Engineer: The target is a bacterial cupin domain-containing protein: MILGTPDTIPGEQDSESHGGKGEYFVRTLLDKVPGSAFKYVRDLTLYPGSSIGEHLHSGDEEIYFIISGTGVMVVDGEECVVGPGSAILTQSGSRHGLRNEGAEDLRIFVACAKIAS

The starting design is a 77-residue minibinder: MEEEEEEEEEEEEEEEVEQRFEELAEFLMRRVPEQAEKGNDEGVTAAEAMAEAAFLFLQFFREEQRRRRRRRRESMQ

The two are predicted to dock like this:
Amino acid sequence: MILGTPDTIPGEQDSESHGGKGEYFVRTLLDKVPGSAFKYVRDLTLYPGSSIGEHLHSGDEEIYFIISGTGVMVVDGEECVVGPGSAILTQSGSRHGLRNEGAEDLRIFVACAKIAS
Amino acid sequence: MEEEEEEEEEEEEEEEVEQRFEELAEFLMRRVPEQAEKGNDEGVTAAEAMAEAAFLFLQFFREEQRRRRRRRRESMQ
């Protein structure tokens, strides 16, 4: 298992995550480990006005941990405000999304693991 | 003195986020025996992977904070 550092992992800018709005920056720290339930670990930044669209998790579960900034998390239609130190586990069978409606970057740790092979 | 107070406040905020991350990692570790108790082998593997990811990211976060503090001090000299 190899985990890079902030200075060594190239990032990429992309847009409209899961049908959301705007742009985001992502560093993929780990991606698909053969023979493991492990899917990925990411350091993701949602720019102001951007969002991760609501989407269903099936056969996996995912953690968002808010490192900095403030956002609105939506889980199965329920909204809540999240900020630094918030942790949100979305289990298989649930939908979630995250919006950055503020003026600062919203940075999150993302980890996803398969539940069923 | 004002500069020291700002640095101290930033370090306290960083420590709070780190502490909450440690709590997350511990929570994820507790899920391993819960899945084993249910006889869910795939659930055990997933919980172990998730806990490992949290611990590795915590190491990444600590290293990032160390580098930021070093750069800040060097730039102020």

Where do they meet?

Analyst: Two binder helices lie across the target's strands, covering hydrophobic L29, I63, F65 and F109, with charged D43, E61 and R107 nearby. Target loops, including the stretch around T5 and P6, border the site. All structures and binding changes here are computed, with no confirmation by measurement.

Engineer: What does F21L do in the binder's first helix?

Analyst: Predicted binding is greatly improved, and this becomes the running best. Leucine packs against target F65 and F109, as phenylalanine did, while binder F57 shifts its contacts. The smaller side chain may let the helices settle better against those aromatic rings.

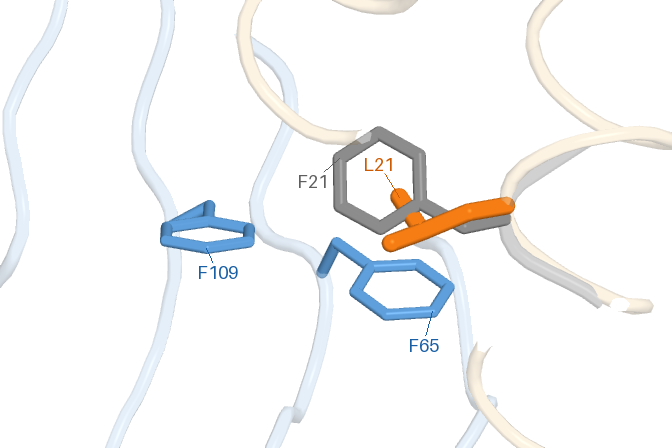
F21L beside target F65 and F109, with the old side chain gray, the new one orange and target residues blue. Here and below, any dashes link polar atoms that lie close in one sampled model; the text goes by what most predictions agree on, which may be fewer bonds.

Engineer: And L21F+E52R on that design?

Analyst: The variant ranks far worse, with no reliable pose. Restoring phenylalanine presumably surrenders the earlier gain. But the starting design docked with F21, so arginine replacing binder E52, which lay against target F38, may add to the damage.

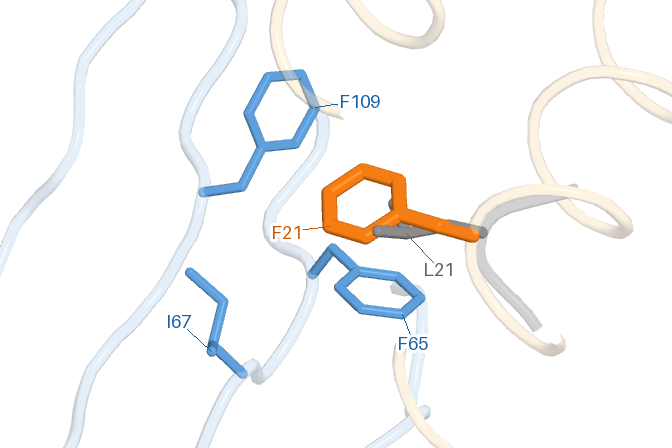
L21F with target F65, I67 and F109.

Engineer: What about F60M+R67Q in the second helix?

Analyst: Predicted binding is essentially unchanged, so neither is kept. Methionine covers target P6, L29 and F109 as the ring did. Glutamine loses arginine's hydrogen bond to target T5 and salt bridge to D7, suggesting those links are dispensable.

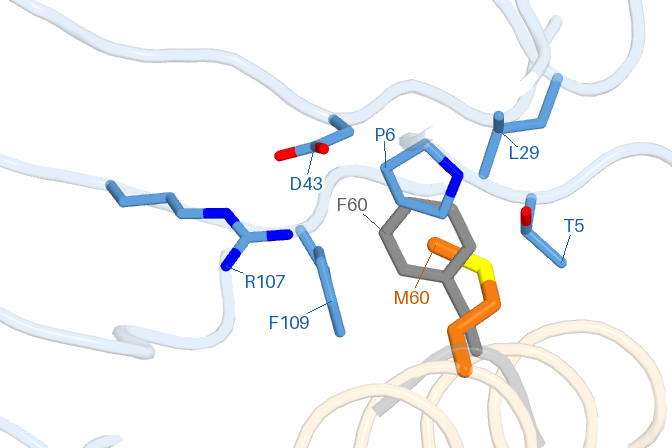
F60M with target P6, L29 and F109.

Engineer: How does L21V+E42F fare?

Analyst: Predicted binding is sharply reduced, and the binder's placement becomes uncertain. Valine is shorter and less suited to helices, so it may underfill the space at target F65 and F109. Phenylalanine also replaces a glutamate beside target A116, and either change could be responsible.

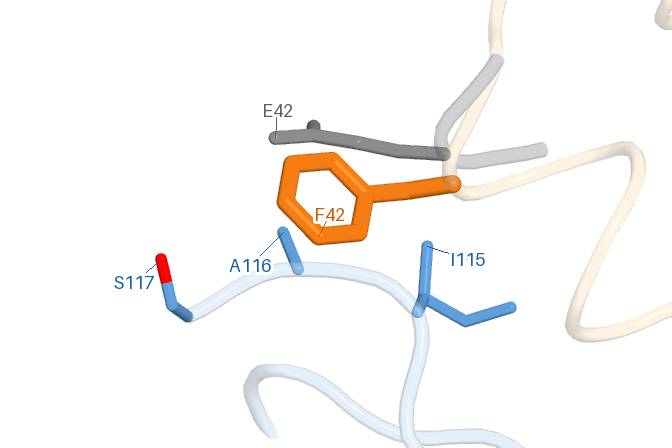
E42F with target I115, A116 and S117.

Engineer: Then V17Y+M50R?

Analyst: It ranks far worse, without a dependable model of the complex. Binder V17 rested on target F65 and P84, where tyrosine may be too bulky. M50 reached target I63, A111 and A113, a nonpolar patch where burying arginine's charge could be costly.

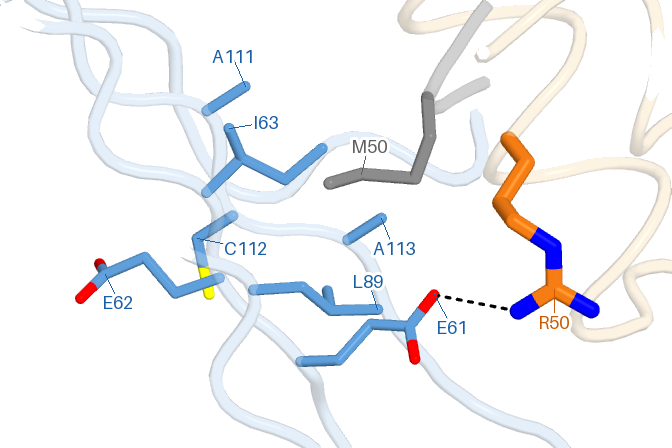
M50R with target E61, I63, A111 and A113.

Engineer: What happens with E13W+R31Q?

Analyst: Predicted binding is reduced. Tryptophan touches target P84 just as glutamate did, while neutral glutamine gives up the salt bridge to target E61. That lost charge pairing is a plausible cause, though it isn't tested alone.

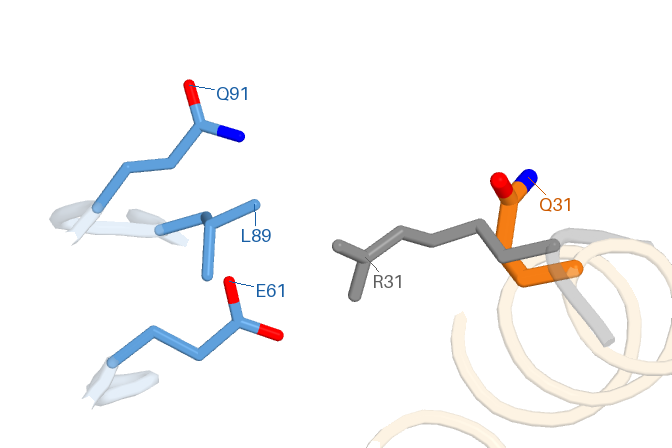
R31Q with target E61, L89 and Q91.

Engineer: And M50L+F60Y?

Analyst: This ranks better, and both mutations enter the running best. Leucine keeps target I63, A111 and A113, adds C112, and leaves acidic E61 and E62. Tyrosine retains target P6 and L29, leaves F109, reaches T5 and I9, and hydrogen-bonds to D43. Both changes look chemically well matched, but the credit cannot be divided.

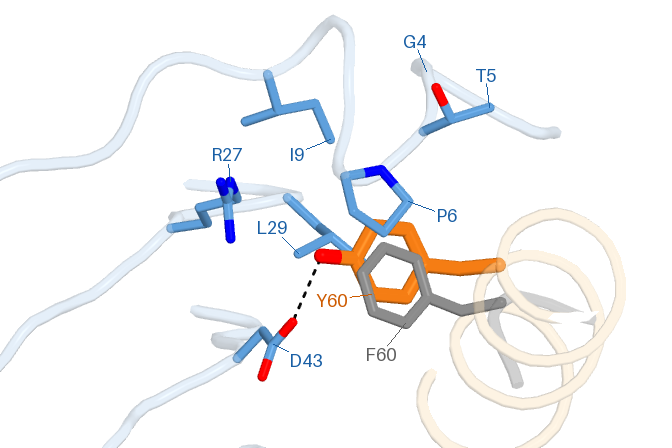
F60Y with target T5, P6, I9, L29 and D43.

Engineer: What comes of L28W+E52D?

Analyst: A large reduction in predicted binding. Aspartate still touches target F38, but tryptophan contacts target L89 instead of I63. Binder L21 and L24 lose target F109, and binder R31 loses its salt bridge, suggesting the bulky ring displaces the first helix.

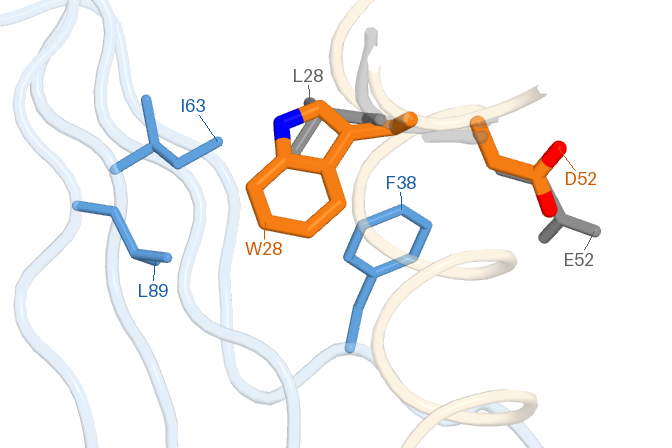
L28W+E52D with target F38, I63 and L89.

Engineer: How about F57Y+Q59F?

Analyst: The ranking holds about level, so both are left out. Tyrosine preserves packing on target L29, D43, I67 and F109 and adds hydrogen bonds to D43 and R107. Position 59 loses its contact with target I2. The new bonds may only repay the cost of stripping water from those polar groups.

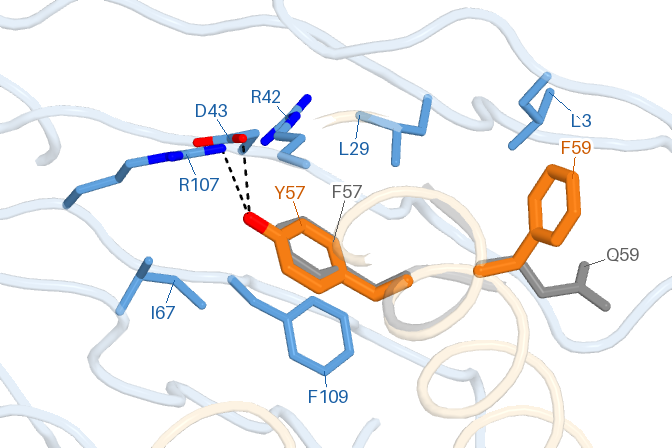
F57Y+Q59F with target L29, D43, R107 and F109.

Engineer: What does L50F+F57V give?

Analyst: A far worse ranking. Valine keeps only target F109, abandoning L29, D43 and I67, which probably leaves a hollow. Phenylalanine at 50 extends toward target E61 and E62 and may crowd that patch.

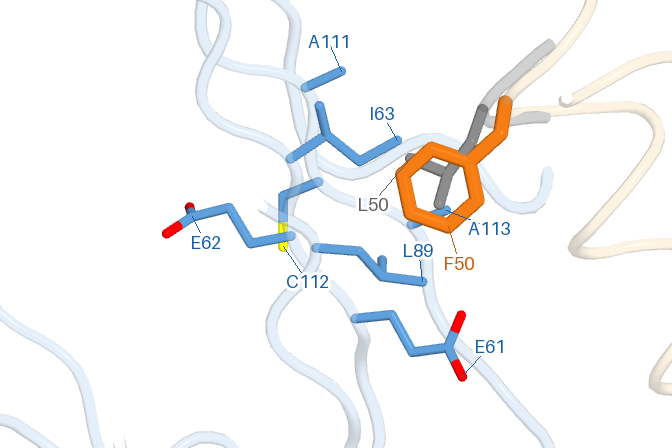
L50F with target E61, E62, I63 and A111.

Engineer: And F61L alone?

Analyst: Predicted binding stays much the same, and the mutation isn't adopted here. Phenylalanine only grazed target I67, and leucine grazes I67 and R107, so the ring seems to contribute little.

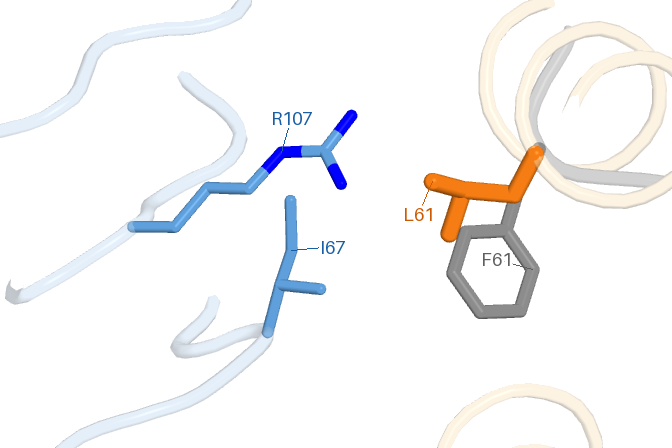
F61L with target I67 and R107.

Engineer: What about R31G+Y60E?

Analyst: Predicted binding falls steeply, and no convincing pose emerges. Glycine removes the salt bridge to target E61 and packing on L89, and may loosen the helix. Glutamate replaces a well-packed ring with a negative charge that target D43 could repel.

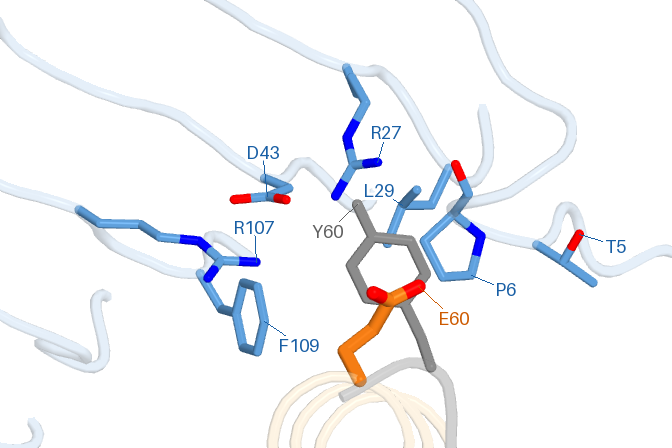
Y60E with target P6, L29 and D43.

Engineer: How does V44A+F61L compare?

Analyst: Predicted binding is improved, making this the running best. Leucine just brushes target R107, and position 44 has no persistent target contact before or after. Since F61L alone was neutral, V44A appears to matter, alone or in combination. The contacts don't explain why, though alanine favors helix formation more than valine does.

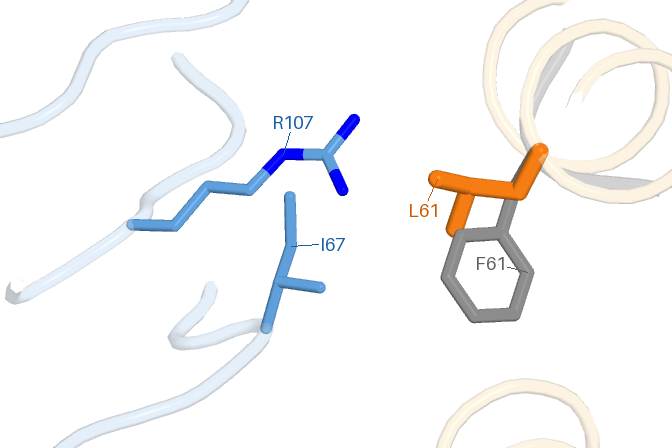
F61L with target I67 and R107.

Engineer: Then L50V+L61I?

Analyst: It ranks far worse. Valine reaches only target I63, losing A111, C112 and A113, while isoleucine skims target R107 as leucine did. An underfilled patch at 50 is the likelier explanation, although both new residues are also poorer helix formers.

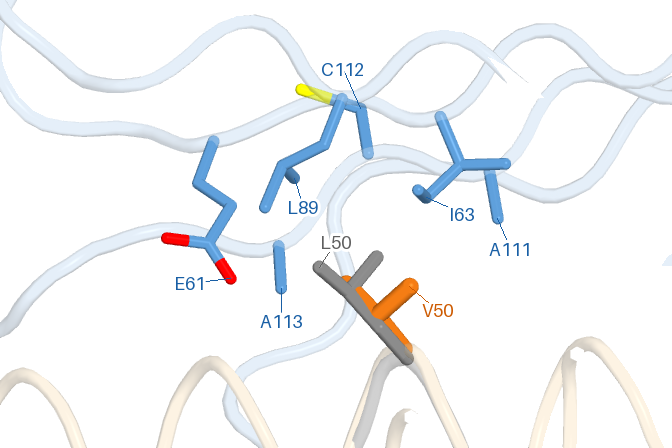
L50V with target I63, A111, C112 and A113.

Engineer: What does R67M do?

Analyst: It makes no real difference to predicted binding and isn't retained. Methionine lies against target T5, as arginine did, and also touches D7. A positive charge appears unnecessary here.

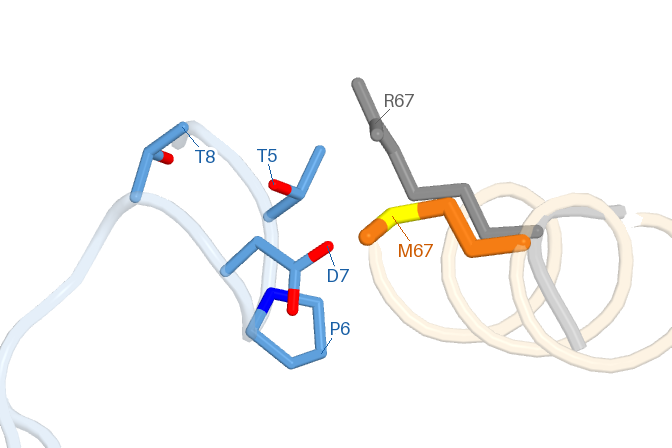
R67M with target T5, P6 and D7.

Engineer: And E63D?

Analyst: The variant ranks about the same, leaving the running best in place. The shorter acid no longer reaches target T5, and binder Y60 loses target I9. These peripheral contacts seem to count for little.

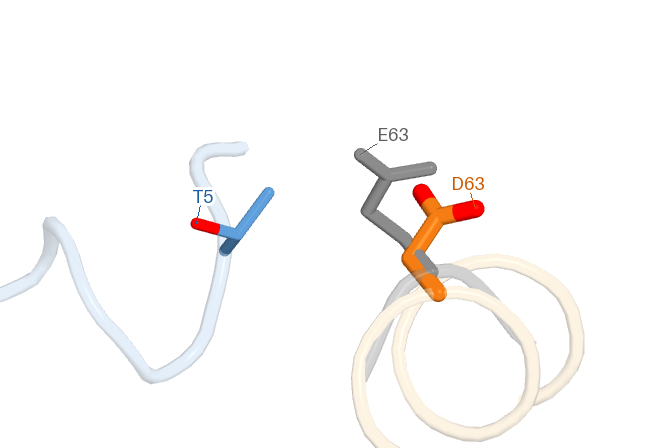
E63D with target T5.

Engineer: What about the charge swap E16R+R20E?

Analyst: Predicted binding is effectively unchanged, and the swap is dropped. Position 16 makes no lasting target contact either way. Glutamate at 20 packs on target F65 and G85 like arginine, suggesting the side chain's carbon stem matters more than its charge.

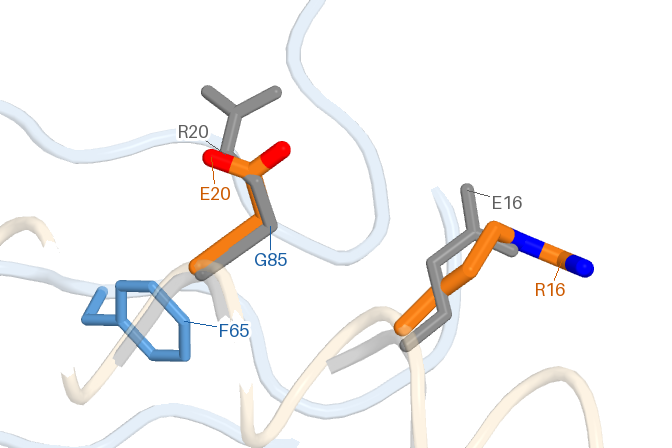
E16R+R20E with target F65 and G85.

Engineer: How does A46K+E64M turn out?

Analyst: It ranks worse. Lysine keeps target I115 and adds E61 and A113, but forms no salt bridge. Methionine still touches target P6 and R107 but cannot pair with the arginine's charge. Either that loss or crowding at 46 could explain the decline.

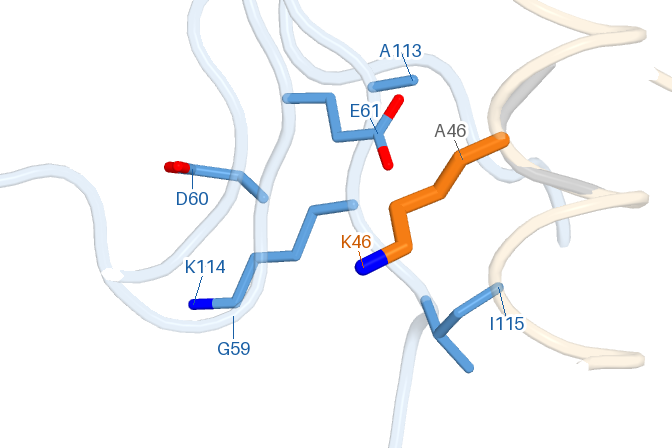
A46K with target E61, A113 and I115.

Engineer: And E64D?

Analyst: Predicted binding is about level, so glutamate stays. Aspartate keeps both the packing on target P6 and the salt bridge to R107, suggesting either acid can serve.

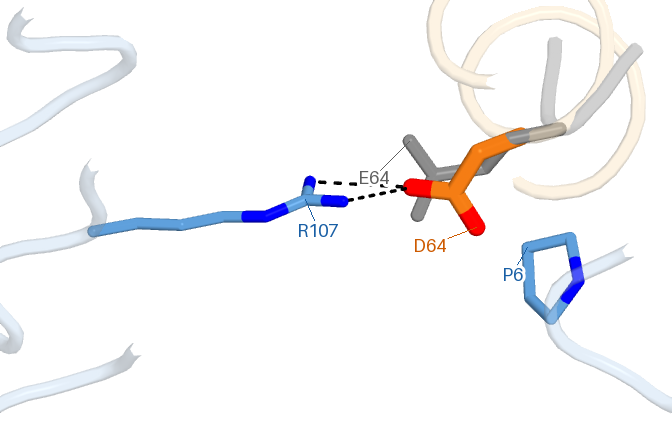
E64D with target P6 and R107.

Engineer: Which design is best overall?

Analyst: The one carrying F21L+V44A+M50L+F60Y+F61L, which ranks far better than the start and has a confidently predicted interface: MEEEEEEEEEEEEEEEVEQRLEELAEFLMRRVPEQAEKGNDEGATAAEALAEAAFLFLQYLREEQRRRRRRRRESMQ

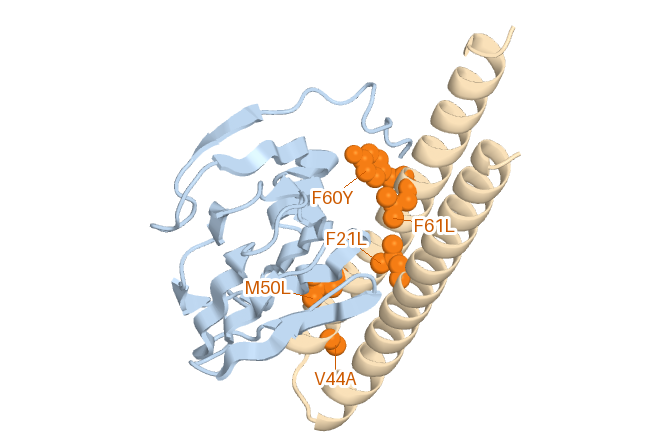
The final complex, with the target pale blue, the binder pale orange and side chains that differ from the start as orange spheres.

Engineer: So what does this target want from a binder?

Analyst: The predictions favor hydrophobic side chains sized to fit its strands. That means binder L21 against target F65 and F109, L28 against I63, and L50 against I63, A111, C112 and A113. Binder position 57 suits an aromatic ring over target L29, I67 and F109, while binder Y60 combines packing with a hydrogen bond to target D43.

Around that core, they favor binder R31 opposite target E61 and an acid at 64 opposite target R107, plus alanine at 44, away from the interface. Binder positions 16, 20, 63 and 67 tolerate the changes tried.

They disfavor bulky rings at binder 17, 21, 28 and 50, valine at 21, 50 and 57, arginine at 50 and glutamate at 60. Most of these warnings come from paired mutations, so the blame on any single residue is an inference.